Scientist: The target is thioredoxin from Bacillota: MSDKITYLTDENFESVLSGAKAAVVDFYADWCGPCMSMVSLYDQLAEEYDGKVVFCKVNTDEQKRLAIKNKVMSIPCFMFYKDGSMAERHDGTMSEVDFKKKLDAIL

The starting nanobody, numbered sequentially like the target, is: DVQLVESGGGLVQPGGSLRLSCAASGDIFGIQMMGWYRQAPGKQRELVATITSDGFTNYADSVKGRFTISRDNAKNTVYLQMNSLRPEDTAVYYCNARKLISSIFAQPYWGQGTLVTVSS

In silico complex, binder last:
């Protein structure tokens, strides 16, 4: 578990995202193979963008209400926030190049 | 309904090996992950190893390089090969399966557990 990742719940979701100039949220589950294939890249990017983008995760099995409230219909799902508002949403896995493009767009 | 039956536990000396088996039966369509958790006396249940339906494996750091999870699709069975066993591996080992109930949620199923004791 990377110390650069903030795990979100119903209690901290809004405050963490509103407090960050830029953030990304990974909606995942431990049984989801494609989700697990993204873990190394996500951890790498969290280190690379430390201080620029807040990297967050939501476990959909533990936070079912958050997943439903945010209309997550497939996983992995990545939501990109700029100035407290969702700027972009991506369903499915992503290459490092495409991920970085989306991260750079919310800086 | 999914039934999980573990076998292969027992008493072994430090440095020894055991192979655990977990056979899944019943309504097994939609199982996305199977694996092993363990619980030592006075401790919380912890992940040991998991394997997803598409073959992604995950191991606790404490068992990497010593334990190997594998799957026999014809038998709907997962195995945990445990090598170089240590006293701290002593625990009840539980088989776990995660079966889809929707596109983003899965229901867990648990076996009854099999005891592994590593002692001289």

Colleague: Every structure and binding outcome here is computed rather than measured.

Scientist: Is M33Y expected to enhance or reduce affinity?

Colleague: It's expected to reduce it sharply. Met33, in the binder's CDR1, rests against the target's Trp31, and with tyrosine there is no reliable binding pose. A rigid ring may not fit where a flexible methionine does.

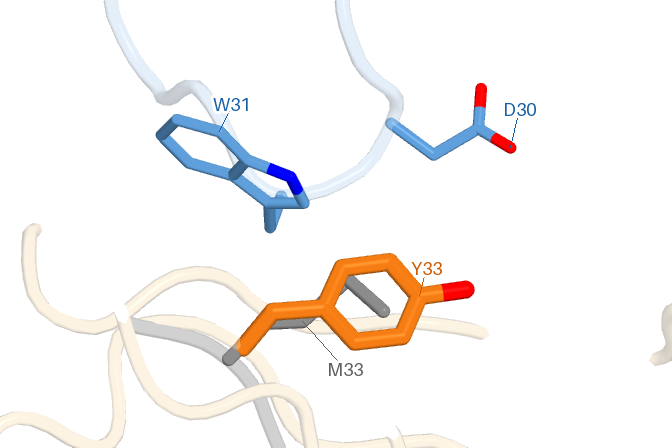
M33Y near target Asp30 and Trp31, with the old side chain gray, the new one orange and target residues blue. These views use one predicted model apiece and draw its polar contacts as dashes; the description keeps to bonds found in a majority of the models.

Scientist: Do T52K, F56I and R98N together bring stronger predicted binding?

Colleague: No, predicted binding weakens greatly, and no convincing complex forms. In the starting CDR2, Thr52 meets target Gly33, and Phe56 covers target Met36 and Ser37. Arg98, in CDR3, lies against target Trp31 and forms a salt bridge with target Asp61. With all three changed, no single edit can be blamed.

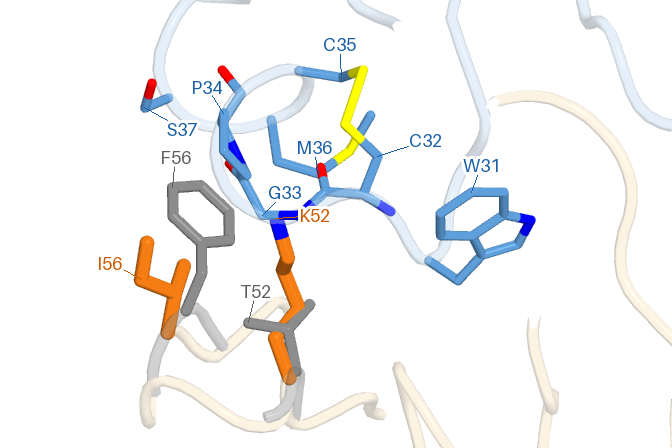
T52K and F56I laid onto the earlier design's pose, near target Gly33, Met36 and Ser37.

Scientist: Is binding preserved with F56L alone?

Colleague: No, it's predicted to fall. Leucine keeps target Met36 and picks up Gly33, but loses Ser37. The broad phenylalanine ring probably covers this helix better.

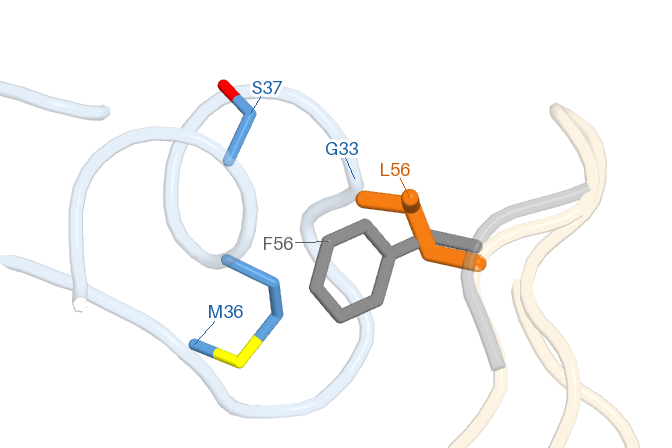
F56L beside target Gly33, Met36 and Ser37.

Scientist: How does a mutant with D54S and F105Y compare with the starting design?

Colleague: Going by the prediction, it probably underperforms it. Position 54 in CDR2 only grazes the target either way. Phe105 in CDR3 nestles among target Thr60, Lys64, Ala67 and Ile68, whereas tyrosine keeps only Lys64. Its hydroxyl may suit that partly nonpolar patch poorly, though the edits aren't separated.

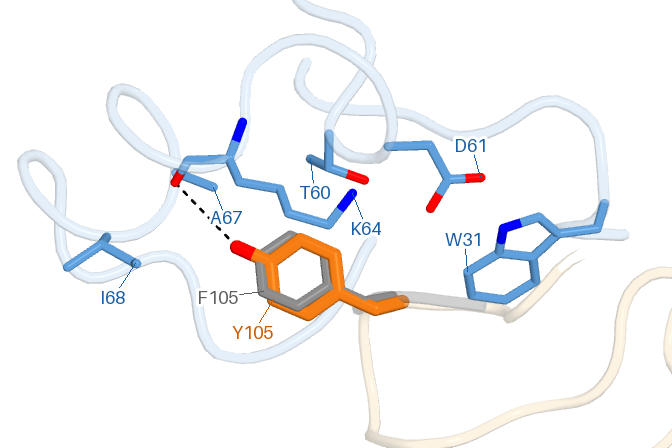
F105Y among target Thr60, Lys64, Ala67 and Ile68.

Scientist: What are F56R, S103G and I104L likely to do to binding?

Colleague: They're predicted to diminish it severely, leaving no dependable pose. In CDR3, Ser103 normally hydrogen-bonds to the backbone of target Met73. Ile104 lies along target Val72 through Ile75, its backbone bonding to target Thr60. The mutant alters both while putting a charge in place of the Phe56 ring.

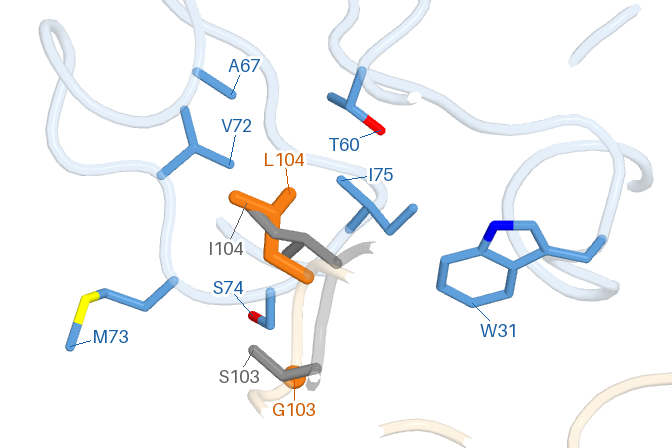
I104L and S103G near target Thr60 and Val72 through Ile75.

Scientist: Is N58F expected to raise or lower affinity?

Colleague: It's expected to raise it, and this becomes the best design so far. Asn58 in CDR2 has no lasting contact, while phenylalanine reaches target Met36 and Val39, plausibly burying more nonpolar surface. The binder's framework Tyr37 also gains a hydrogen bond to target Asp30.

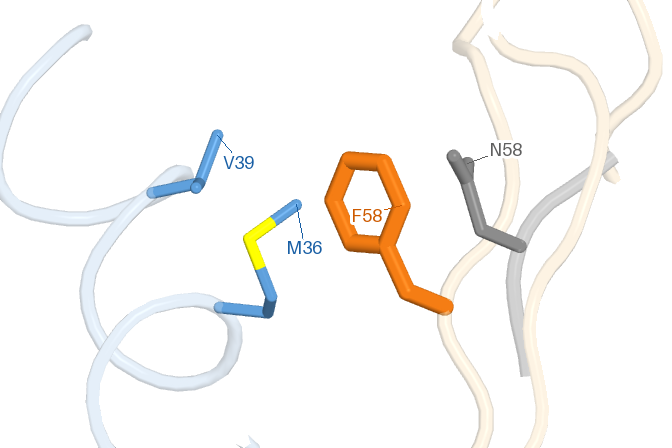
N58F beside target Met36 and Val39.

Scientist: Do M33A, T50I and R98Y strengthen modelled binding further?

Colleague: Yes, stronger binding is predicted, and all three carry forward. Ala33 and Tyr98 keep touching target Trp31, while Ile50 in CDR2 and framework Leu47 settle against target Asp30. Arg98's salt bridges, by now to both target Asp30 and Asp61, are gone. Nonpolar packing may more than repay that loss, but no edit earns individual credit.

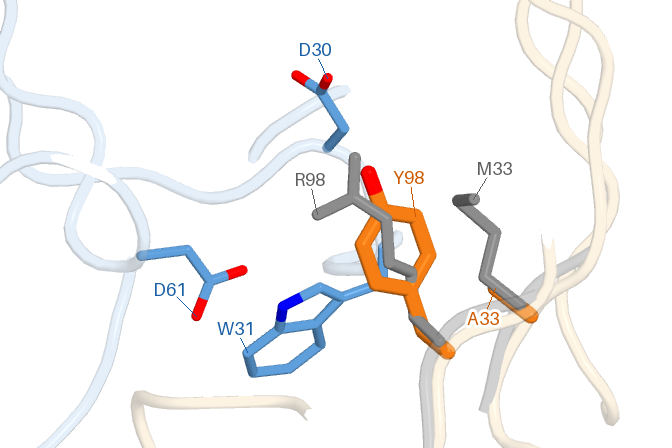
R98Y and M33A near target Asp30, Trp31 and Asp61.

Scientist: Does binding survive F56L, Y98P and S103E?

Colleague: No, it's heavily reduced in the prediction, with no settled pose. F56L is already unfavorable alone in the starting design. Here proline also removes the ring against target Trp31, and glutamate puts a charge where serine bonds to target Met73.

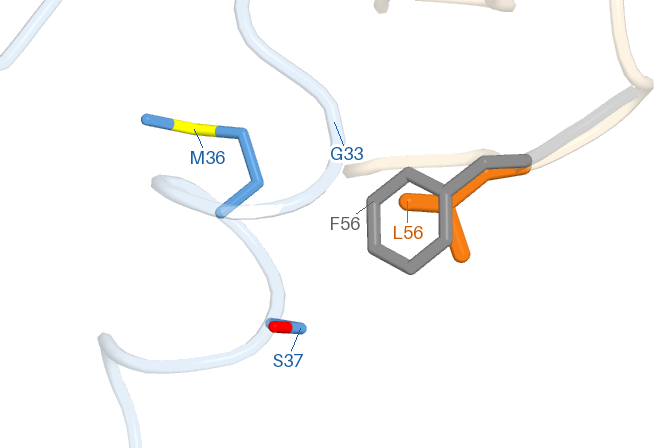
F56L near target Gly33, Met36 and Ser37.

Scientist: How does A106K measure up against the best design so far?

Colleague: It's expected to fall far short. Ala106 in CDR3 touches target Trp31, and its backbone hydrogen-bonds to target Asp61. Lysine keeps the tryptophan contact but loses that bond, and binder Leu100 comes off Trp31. The longer side chain seems to displace the loop.

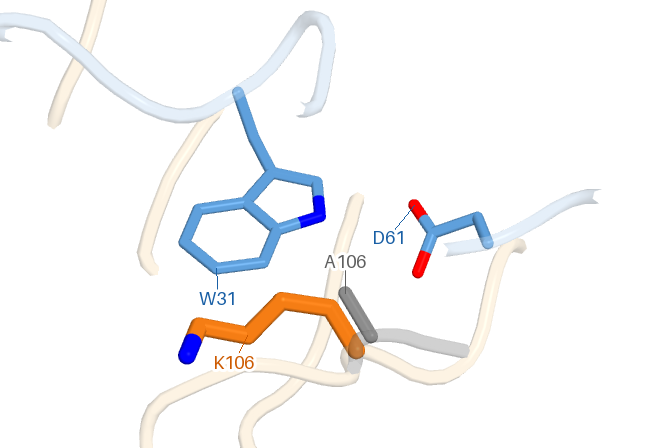
A106K beside target Trp31 and Asp61.

Scientist: What's the likely effect of Y98F, L100E and A106I?

Colleague: Much weaker binding is predicted, and the complex no longer takes a trustworthy shape. All three original CDR3 residues touch target Trp31. A charge at 100 or a branched side chain at 106 could disrupt that cluster, and the effect of losing Tyr98's hydroxyl can't be separated.

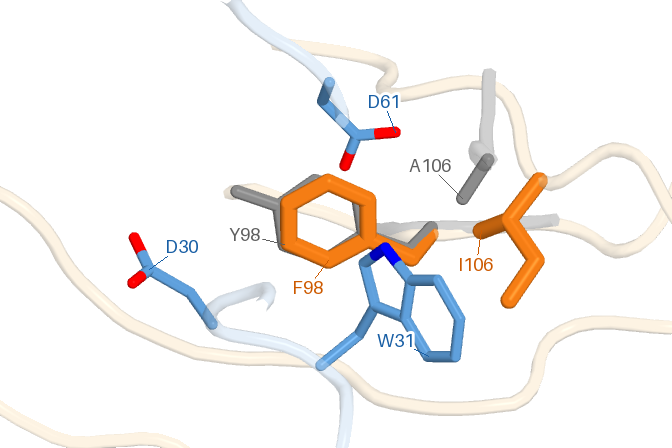
Y98F and A106I laid onto the earlier design's pose, near target Asp30, Trp31 and Asp61.

Scientist: Are F56D, F58Y and F105W expected to enhance or reduce affinity?

Colleague: They're expected to reduce it greatly. Asp56 gives up the ring's hold on target Gly33, Met36 and Ser37. Tyr58 keeps target Met36 but loses Val39 and Met1, and Trp105 loses target Ile68. Both the CDR2 and CDR3 patches appear to loosen.

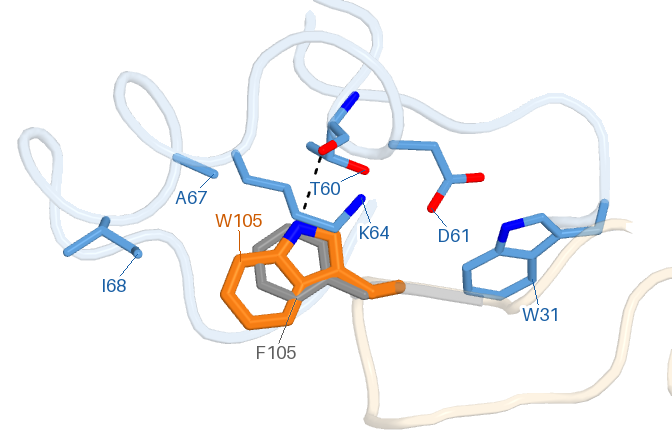
F105W among target Thr60, Lys64, Ala67 and Ile68.

Scientist: Does Q32Y give stronger computed binding than the best design so far?

Colleague: No, predicted binding is about equal, so the edit isn't kept. Gln32 in CDR1 only brushes target Trp31, while tyrosine sits against it, and binder Ile50 shifts from target Asp30 to Trp31. The added contact brings no evident gain.

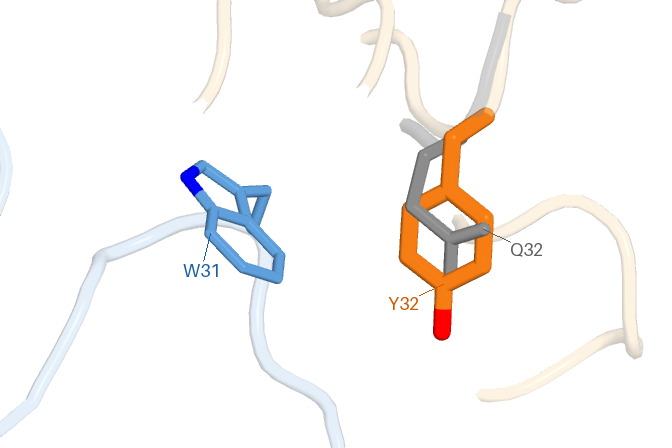
Q32Y beside target Trp31.

Scientist: Is binding preserved with F58Y and S103A?

Colleague: Yes, the prediction has it essentially preserved, though neither edit carries forward. Tyr58 still covers target Met36 and Val39, while Ala103 loses the hydrogen bond to target Met73. That bond looks dispensable here, and the drop with F56D, F58Y and F105W probably owes more to positions 56 or 105.

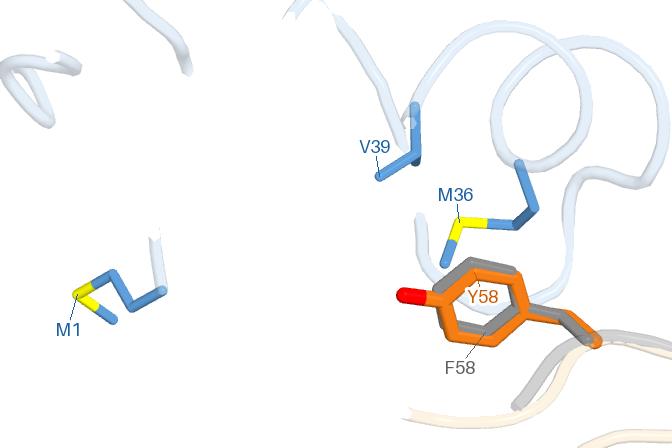
F58Y near target Met1, Met36 and Val39.

Scientist: How would you evaluate A106Q?

Colleague: It's predicted to underperform the best design so far by a wide margin. As with lysine, contact with target Trp31 remains, but the backbone bond to target Asp61 goes, as does Leu100's contact with Trp31. Glutamine is neutral, which points to size rather than charge.

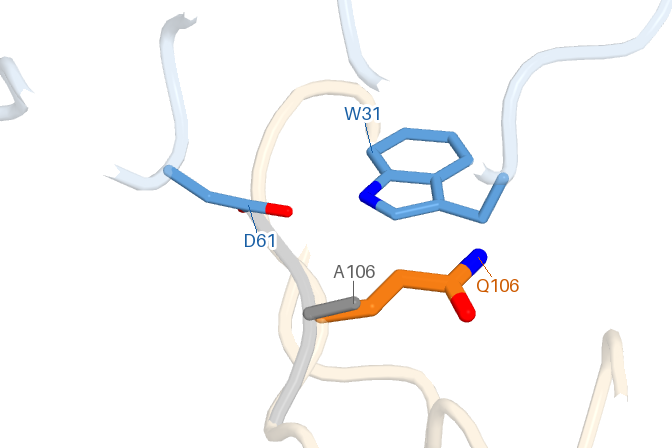
A106Q beside target Trp31 and Asp61.

Scientist: What's I50Y likely to do?

Colleague: Likely weaken binding a great deal, according to the prediction. Ile50 rests on target Asp30, while tyrosine also bonds to that residue's backbone and reaches target Trp31 and Met36. However, binder Phe58 loses target Val39. The ring may crowd its neighbors, though the contacts don't explain so large a drop.

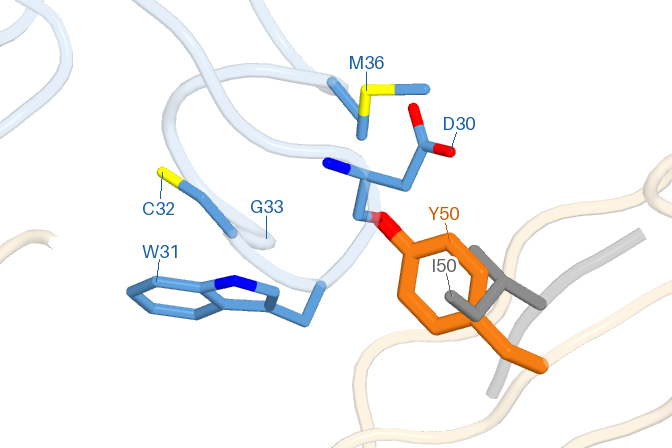
I50Y near target Asp30, Trp31 and Met36.

Scientist: Is A106R expected to help or hurt affinity?

Colleague: It's expected to hurt badly. Arginine could in principle pair with target Asp61, but no salt bridge appears. It still touches target Trp31, while the backbone bond and Leu100's packing disappear again, consistent with there being little room beyond alanine.

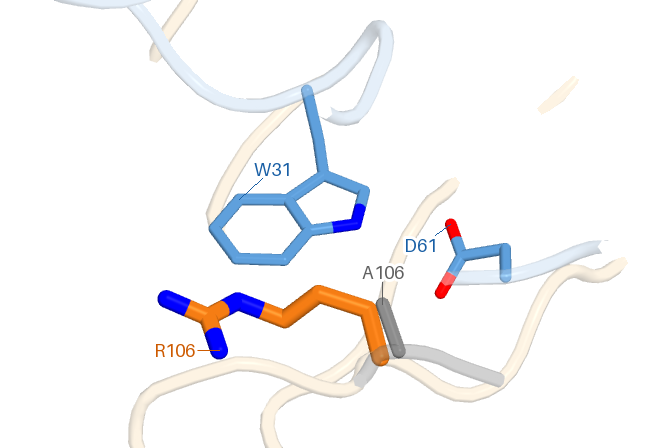
A106R beside target Trp31 and Asp61.

Scientist: Are I50F, F58L and F105Y predicted to produce tighter binding?

Colleague: No, modelled binding is far weaker, with no credible pose. Position 50 again receives a ring beside target Asp30, position 58 loses its ring over target Met36 and Val39, and position 105 gains a hydroxyl near target Ala67 and Ile68. Any of these could contribute.

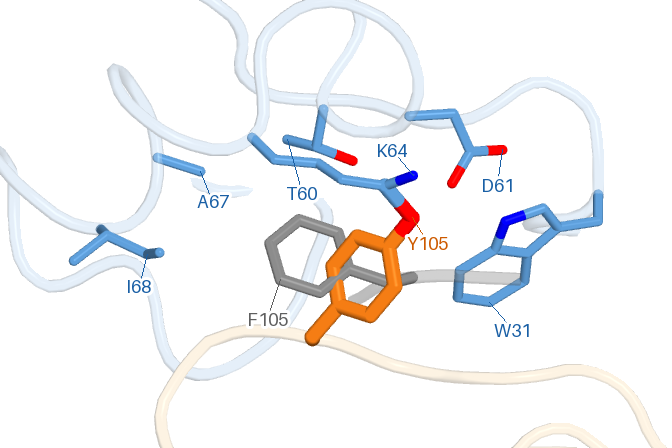
F105Y near target Thr60, Lys64, Ala67 and Ile68.

Scientist: Is binding preserved with Q32Y and T52V together?

Colleague: It's predicted to be preserved and improved, so both edits carry forward. Tyr32 and binder Ile50 pack against target Trp31, as with Q32Y alone, so T52V appears to make the difference, by itself or with the tyrosine. Valine swaps threonine's hydroxyl for a methyl, but only skims target Trp31 and Gly33, as threonine does. The contacts don't account for the gain.

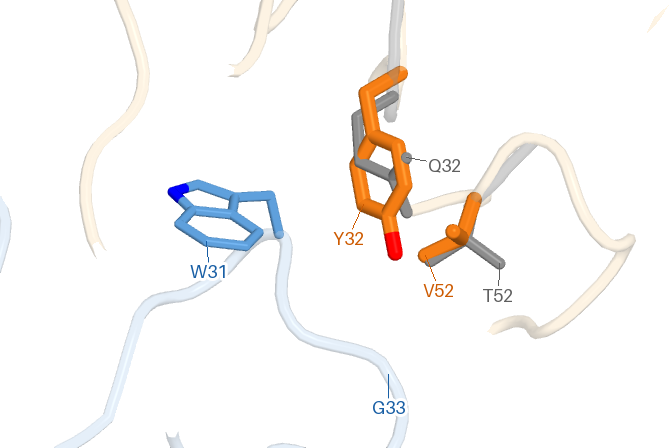
T52V and Q32Y near target Trp31 and Gly33.

Scientist: How do I50T, S102F and S103G fare against the best design so far?

Colleague: They're expected to do far worse, and the binder finds no well-defined position. Threonine shrinks the side chain that meets target Trp31 from position 50, and phenylalanine adds bulk where CDR3's Ser102 just grazes that tryptophan. Glycine removes the bond to target Met73 and may loosen the loop. Their shares are unknown.

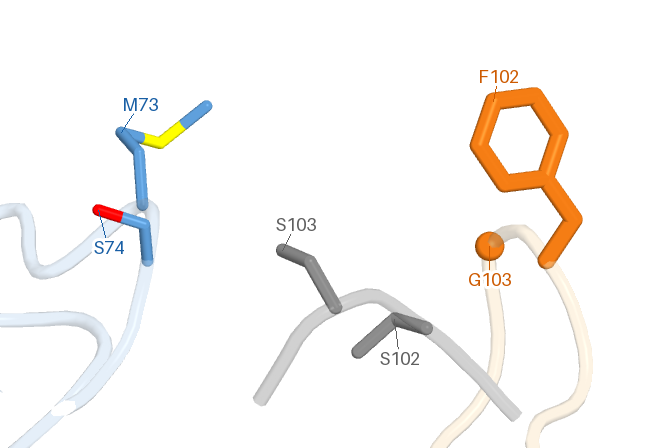
S103G and S102F laid onto the earlier design's pose, near target Met73 and Ser74.

Scientist: Which design comes out best overall?

Colleague: The one with Q32Y, M33A, T50I, T52V, N58F and R98Y. It has a confidently modelled interface and is predicted to bind far better than the start: DVQLVESGGGLVQPGGSLRLSCAASGDIFGIYAMGWYRQAPGKQRELVAIIVSDGFTFYADSVKGRFTISRDNAKNTVYLQMNSLRPEDTAVYYCNAYKLISSIFAQPYWGQGTLVTVSS

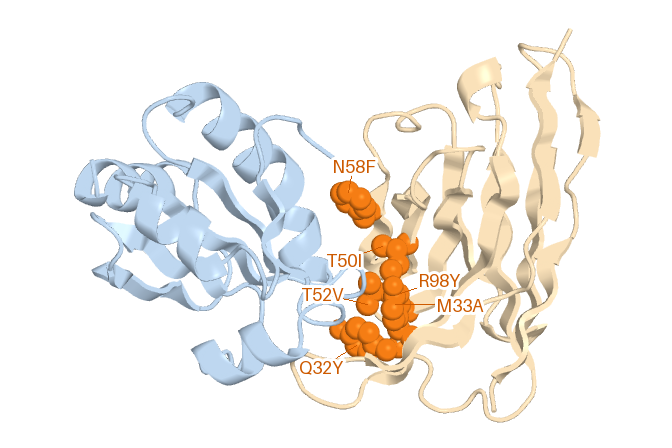
The whole final complex, with the target pale blue, the binder pale orange and side chains that differ from the start as orange spheres.

Scientist: So what does this target want from a binder?

Colleague: The predictions favor a close, largely nonpolar fit around target Trp31, supplied by binder Tyr32, Ala33, Ile50, Tyr98, Leu100 and Ala106, with framework Tyr37 and Leu47 meeting target Asp30. They favor valine at 52 alongside Tyr32, and aromatic rings over the target's Met36 helix: phenylalanine at 56, and phenylalanine or possibly tyrosine at 58.

In CDR3, they favor keeping Ile104 along target Val72 through Ile75, Phe105 against target Lys64, Ala67 and Ile68, and a small residue at 106, which preserves the backbone bond to target Asp61. Arg98's salt bridges and Ser103's hydrogen bond appear replaceable.

They argue against long side chains at 106, tyrosine at 33 or 50, and leucine at 56. Charges at 56, 100 or 103 and larger rings at 105 also look risky, though those appear only alongside other edits. An added contact isn't enough by itself, and seems to pay only when the neighboring packing and backbone bonds hold.